# Redesigning an antibody Fv against YgiN

The target was the quinol monooxygenase YgiN from Pseudomonadota: MFVVTVSIEVNAGQVDAFLPLMLQNARASLSSEPGCRQFDVYTNPERPEAVFLFEVYDSAAAFDAHLSSDHFKQFDRVTAEMIASKQVETFTEVQG

The starting Fv, its heavy (H:) and light (L:) chains each numbered sequentially, was: VH: EVHLVESGGALVKPGGSLKLSCAASGFTISGYSMSWVRQTPDKRLEWVATISPDGALKYYPDSVKGQFTISRDNAKNTLYLQMSSLKSEDTAMYYCSIKKNYTTKYWGQGTSVTVSS VL: DVLMTQTPLSLPVSLGDQASISCKSSQSVPEVYAEYAIEWYLQKPGQSPKLLVYKVSSDASGVPDRFSGSGSGTDFTLKISRVEAEDLGTYYCFQISADSDAFGGGTKLEIK

Modelled complex:
């Protein structure tokens, strides 16, 4: 398993516009990518502009396929102006 | 005041290479996606490349994919376009642009690239 | 890549006329992104293009309300209710899509 976490700070006042776009990206990933196993979207009421993603892929190559998909590219191109900061971390599963 | 200034345009022979620069002043580019757009002699506008704020994601039309490379140096507040294998159809005025928010977009004055024998 | 077909290429008008410019896209975007997909630009002689309309129908900062964008799916329109001399120039539509952005071929708005 290959895990991706994404911490996003959305521009003030833009979270309500951002979340439907992110949820579409999540749904399209789960339905259209054979290698996408999980794509969860979280918010934090105490930090209303914070959005956290927990994504699970079969492999690093499956994550590369996600980044190359039309649904991710459309999401990224449209939401770029809504994002104040983004941090992406990747993790490989420890066997045992 | 926000200013974008393109440079590096030249007359080059077919097959040549060129690196364009776009220096920004009046704001810090690190938080914004940036693009190159060219205007050909017949006045058509063509999108050429877009780069994410941290430089991790780069987008190109099929016409220049594998030929052009967009890059940025946020510490120098500068956007770049590396062009290779230049053809006559790459002759254009090259603009850099930035959309600060949905209602406001900035363009430079352009730098001229001519590809001719 | 997306193709934007813009008509007419030249639009001669008298001052005070209504003007209408059409763009048709070869590819629509998913419905959730549809409201973000289309922009319109005006380029006056000797200047860089300037954003006129964003999000299909919203006028950019400082743009007079006589400019009106509309459309859905693959068909989009810019209307100018009363053309003024300052409106002359070349208009371009622009679509944002997955890995391809595309401008229309332009419409030169000029006096008869």

All structures and outcomes here were computed, not measured.

## 1. H:K99P

By the model's reckoning, H:K99P made a weaker binder than the starting design, which remained the working design. The CDR-H3 lysine had formed a salt bridge with E81 (unprefixed residues belong to the target). Proline still lay against E81 but could not pair with its charge, and H:Y102 also lost its packing there. E81 probably needed a polar partner.

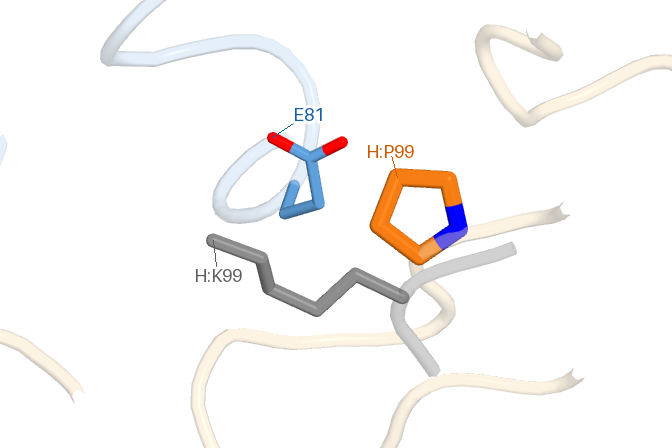
H:K99P beside E81, with the old side chain gray, the new one orange and target residues blue. Here and below, any dashes link polar atoms that lie close in one sampled model; the text follows the consensus of the predictions, so the two can differ.

## 2. L:S97F

The bottom line on L:S97F was improved predicted binding, and it entered the working design. The CDR-L3 phenylalanine only grazed Q74, but neighbouring L:I96 gained a backbone hydrogen bond to that residue. The benefit may therefore have come from how the loop settled.

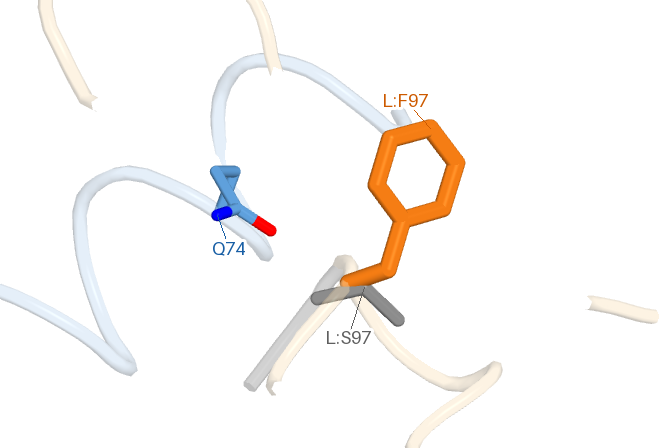
L:S97F next to Q74.

## 3. H:Y59F, L:Y33F and L:D101N

Predicted affinity after these substitutions stood far below that of the working design. No reliable pose emerged, leaving only the old contacts to interpret. H:Y59 had hydrogen-bonded to D76 and L:Y33 to the F75 backbone, while L:D101 had formed a salt bridge with R77. Removing the hydroxyls and the charge plausibly cost those anchors, though their shares could not be separated.

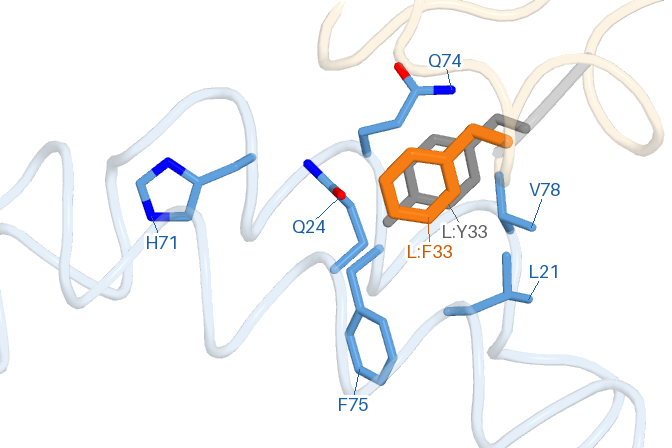
L:Y33F with L21, Q74, F75 and V78.

## 4. H:L57V, H:Y102L and L:F97W

In the modelled complex, this combination reduced affinity and was dropped. The shorter valine in CDR-H2 no longer reached F72. H:L102 kept no stable contact where tyrosine had bonded to the V78 backbone and rested against E81 and M82. Tryptophan added packing against D70 and Q74, apparently too little to compensate.

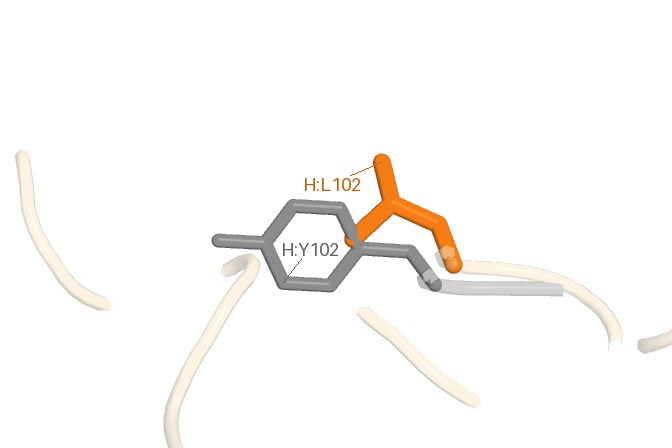
H:Y102L, with the old binder laid onto the new pose and no target residue near enough to draw.

## 5. H:G31R, H:K99S and L:V29L

This variant's affinity was estimated to be higher than the working design's, and all three substitutions were carried forward. Arginine in CDR-H1 hydrogen-bonded to the A84 backbone, beyond glycine's reach. H:K99 had by now been merely packing against E81, and serine added a hydrogen bond. L:L29 brushed Q74 as valine had. The new polar contacts were the likeliest explanation, but neither was isolated.

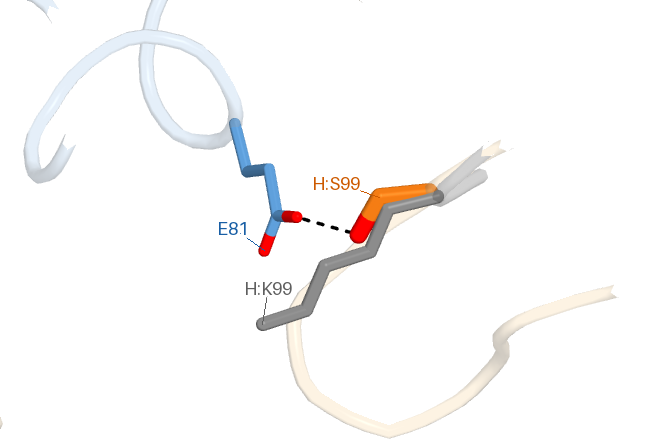
H:K99S beside E81.

## 6. H:P53Y, H:Y102L and L:Y33F

The model reckoned this variant a far weaker binder than the working design. In CDR-L1, phenylalanine stayed against L21, Q74 and F75 and reached Q24, but lost V78 and the hydrogen bond to the F75 backbone. H:L102 retained only packing against E81, and H:Y53 scarcely met K86. Either lost tyrosine could, at this stage, have explained the drop.

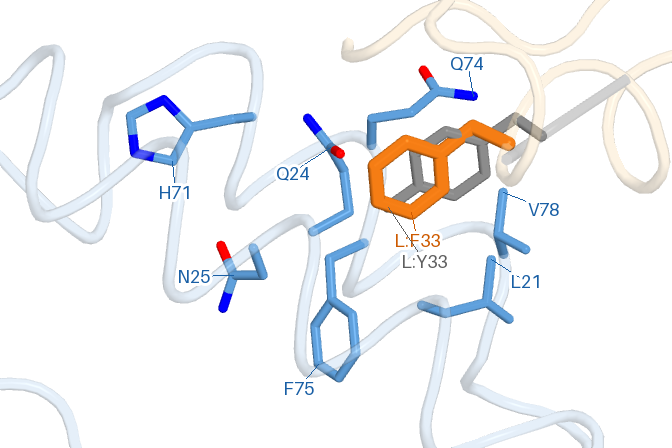
L:Y33F among L21, Q24, Q74, F75 and V78.

## 7. H:T50S, H:Y59L and L:Y33W

The verdict on this set was much poorer predicted binding. In CDR-H2, serine gave up threonine's hydrogen bond and packing with R77, while leucine kept K73 and R77 but lost D76. Tryptophan covered the same residues as L:Y33 without bonding to the F75 backbone. Much of the packing survived, suggesting that bulk could not replace well-placed hydroxyls.

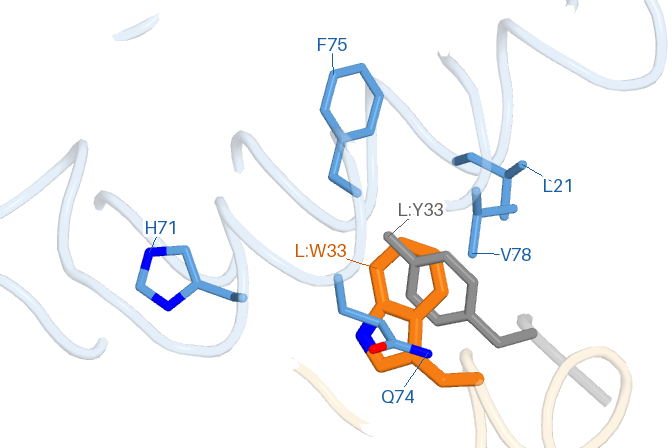
L:Y33W with L21, Q74, F75 and V78.

## 8. H:P53Y

Computed affinity after H:P53Y alone stood about level with that of the working design, and it was not adopted. Tyrosine hydrogen-bonded to the K86 backbone, where the CDR-H2 proline had made no lasting contact. That bond perhaps only repaid the cost of displacing water.

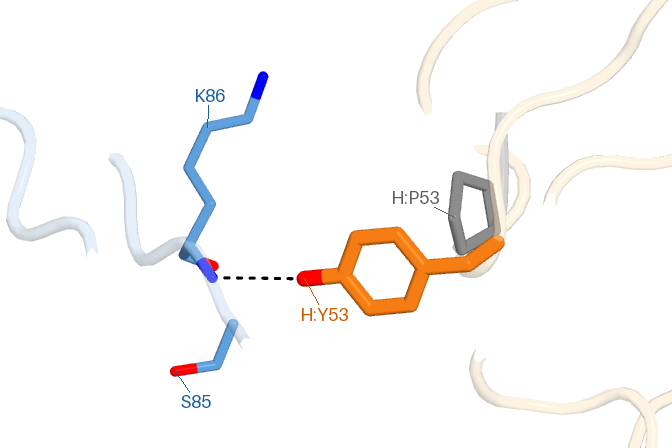
H:P53Y near S85 and K86.

## 9. H:T50I, H:S99H and L:Y36R

Together these substitutions sharply reduced affinity in the modelled complex. Isoleucine touched R77 but had no hydroxyl to bond with it, and histidine lost serine's hydrogen bond to E81. L:Y36 in CDR-L1 had covered L21, V78 and M82, whereas arginine kept only V78. A charged side chain probably suited that hydrophobic patch poorly, though all three losses could have contributed.

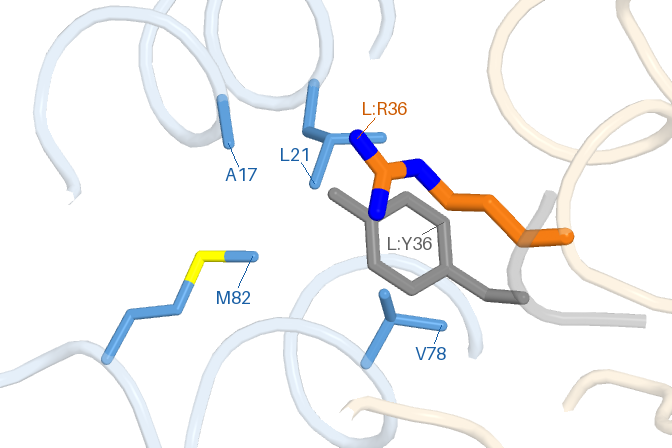
L:Y36R with A17, L21, V78 and M82.

## 10. H:S33R, H:T50S and L:D101N

The estimated affinity of this variant was far lower than the working design's. The CDR-H1 arginine gained a salt bridge with D76 and packing against R77 and A80, but brought its positive charge close to R77. Meanwhile, asparagine reduced the salt bridge with R77 to a hydrogen bond, and H:S50 bonded to R77 without packing against it. Worse electrostatics around R77 seemed to outweigh the gains.

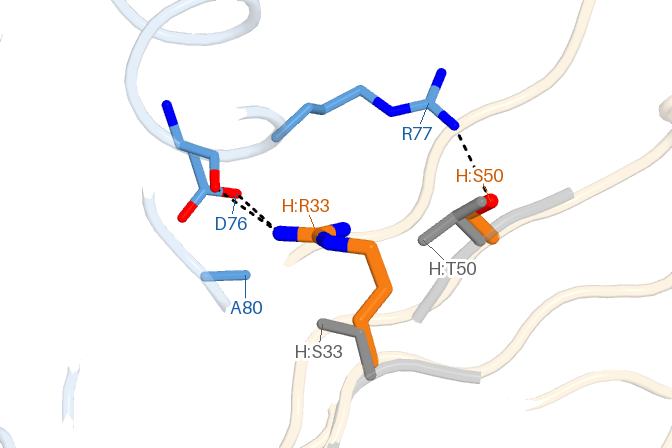
H:S33R and H:T50S with D76, R77 and A80.

## 11. H:S33A

As the model had it, H:S33A bound about as well as the working design, which kept its serine. Both side chains only skimmed A80, so the hydroxyl appeared dispensable. H:T50 lost its packing against R77 at no evident cost.

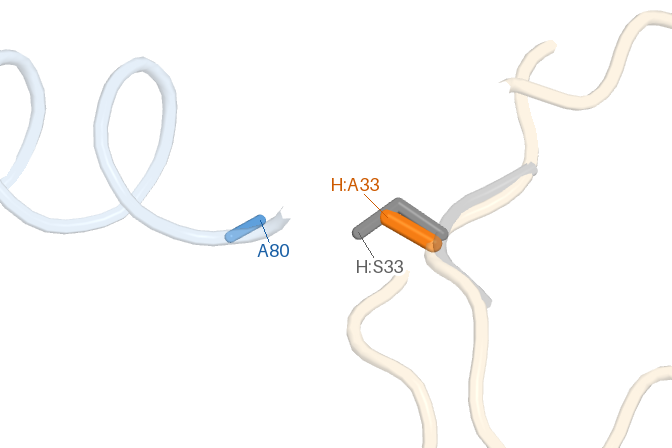
H:S33A beside A80.

## 12. H:Y102L

The upshot of H:Y102L alone was essentially unchanged predicted binding, and tyrosine stayed. Leucine still leaned on E81 but lost M82 and the backbone hydrogen bonds involving V78 and E81, so the contacts did not explain the tolerance. With H:P53Y also neutral alone, L:Y33F became the likeliest cause of the drop in variant 6, unless the substitutions interacted.

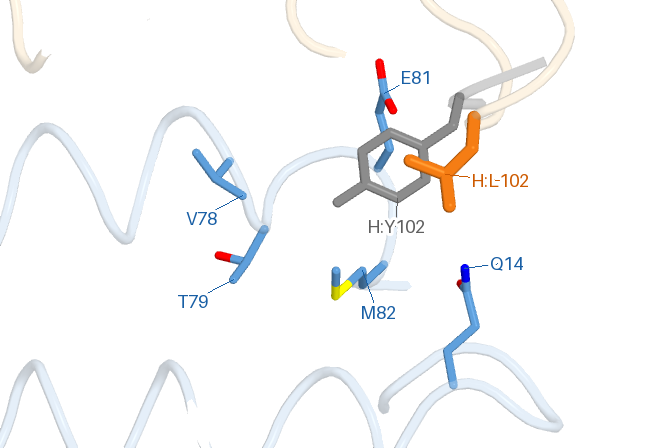
H:Y102L with V78, E81 and M82.

## 13. H:L57W, H:Y102H and L:Y33Q

Modelled affinity after these changes fell far below that of the working design. Glutamine abandoned the L21, Q74, F75 and V78 surface and only brushed Q24. Tryptophan traded F72 for D76 and R77, while H:W47 and H:T50 lost hold of R77. Histidine kept the V78 backbone bond but left E81 and M82. Losing the light-chain ring and disturbing R77 probably both hurt.

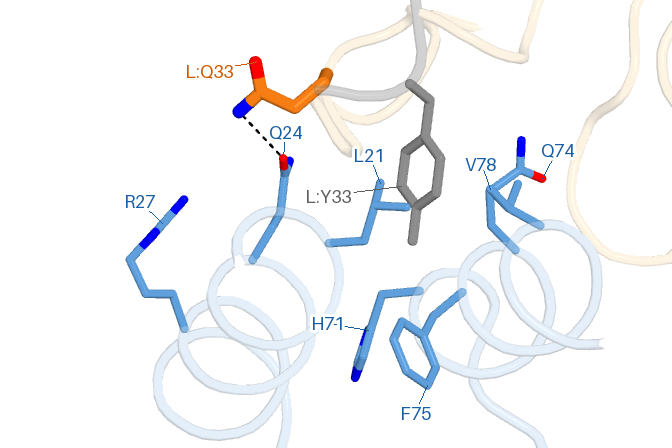
L:Y33Q among L21, Q24, Q74, F75 and V78.

## 14. H:L57Q, H:Y59R and L:F97N

For the predicted complex, this was a strongly affinity-reducing change. Glutamine let go of F72, and arginine lost the tyrosine's contacts with K73 and D76 while setting a like charge beside R77. Asparagine made only glancing contact, but displaced the phenylalanine favored earlier. As in variant 10, repulsion from R77 was a plausible contributor.

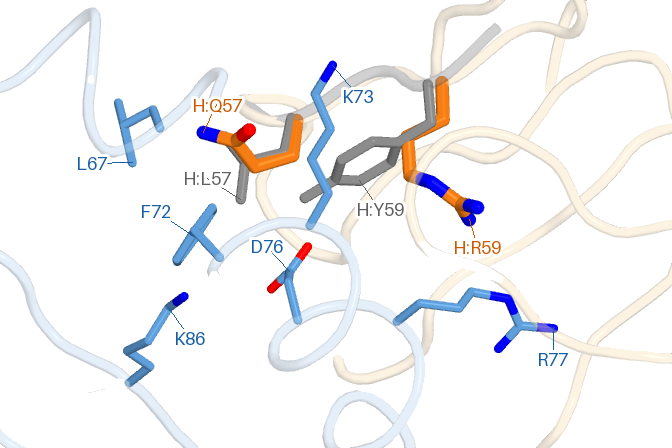
H:Y59R and H:L57Q with F72, K73, D76 and R77.

## 15. H:P53Y, H:K100L and H:N101S

This variant's affinity was estimated to exceed the working design's, and all three substitutions were kept. H:Y53 again bonded to the K86 backbone. In CDR-H3, neither H:K100 nor its replacement held a steady contact, and serine grazed E81 as asparagine had. The contacts did not explain the gain. Since H:P53Y alone had been neutral, the CDR-H3 changes presumably contributed, perhaps through loop conformation.

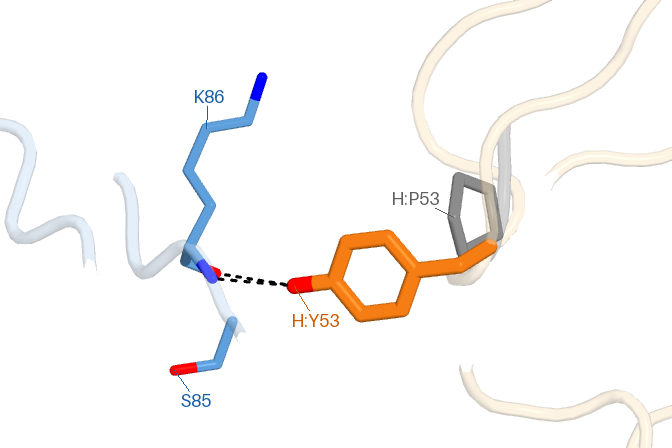
H:P53Y alongside S85 and K86.

## 16. L:Y33K, L:A98Y and L:D101Y

By the model's reckoning, this variant bound far more weakly than the working design, and it could not be placed with confidence. Lysine removed the ring that had lain against L21, F75 and V78, and L:D101Y removed the charge paired with R77. L:A98 had fitted against D70 and K73 with backbone bonds to Q74 and R77, where tyrosine may have been too large.

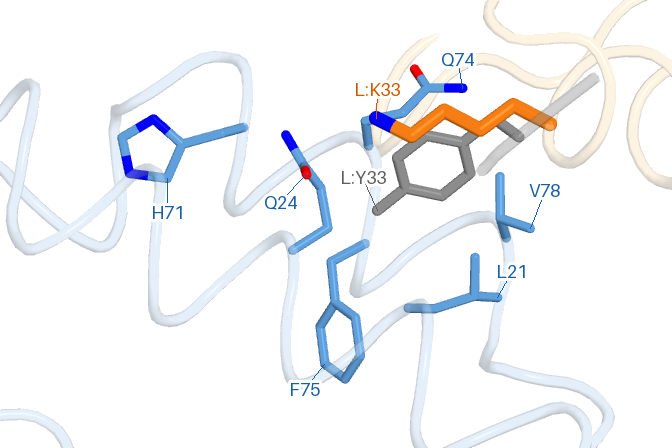
L:Y33K, laid onto the earlier design's pose, with L21, Q74, F75 and V78.

## The resulting design and the target's preferences

Variant 15 was the best overall, predicted to bind far better than the start. It carried H:G31R, H:P53Y, H:K99S, H:K100L, H:N101S, L:V29L and L:S97F.

Its sequence was: VH: EVHLVESGGALVKPGGSLKLSCAASGFTISRYSMSWVRQTPDKRLEWVATISYDGALKYYPDSVKGQFTISRDNAKNTLYLQMSSLKSEDTAMYYCSISLSYTTKYWGQGTSVTVSS VL: DVLMTQTPLSLPVSLGDQASISCKSSQSLPEVYAEYAIEWYLQKPGQSPKLLVYKVSSDASGVPDRFSGSGSGTDFTLKISRVEAEDLGTYYCFQIFADSDAFGGGTKLEIK

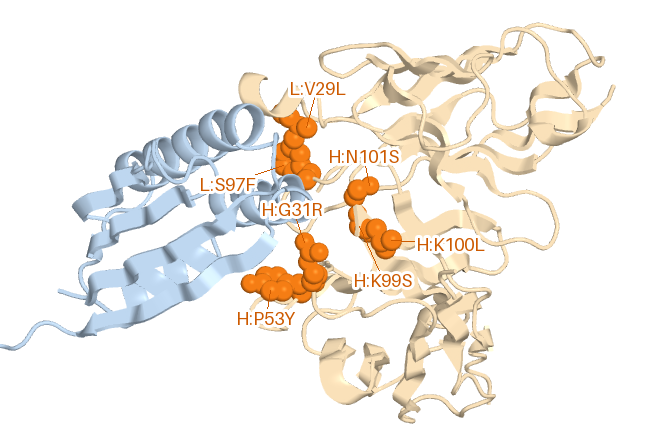
The whole final complex, with the target pale blue, the binder pale orange and side chains that differ from the start as orange spheres.

The predictions favored preserving the grip on the target's helical stretch from D70 to M82. That meant tyrosines at L:Y33 and L:Y36 over the hydrophobic patch around L21 and V78, with the former bonding to the F75 backbone. It also meant an acidic L:D101 and a hydrogen-bonding H:T50 at R77, the H:Y59 hydroxyl at D76, and a hydrophobic L residue, H:L57, against F72. These preferences were inferred from combined substitutions. E81 was best served by polar partners, finally H:S99 and a salt bridge from H:K105.

Gains came mostly around this core, most clearly from phenylalanine at L:F97, while H:S33 tolerated alanine and H:Y102 leucine. The predictions argued against replacing L:Y33, putting proline in place of H:K99, stripping the core's hydrogen bonds, or bringing positive charge close to R77.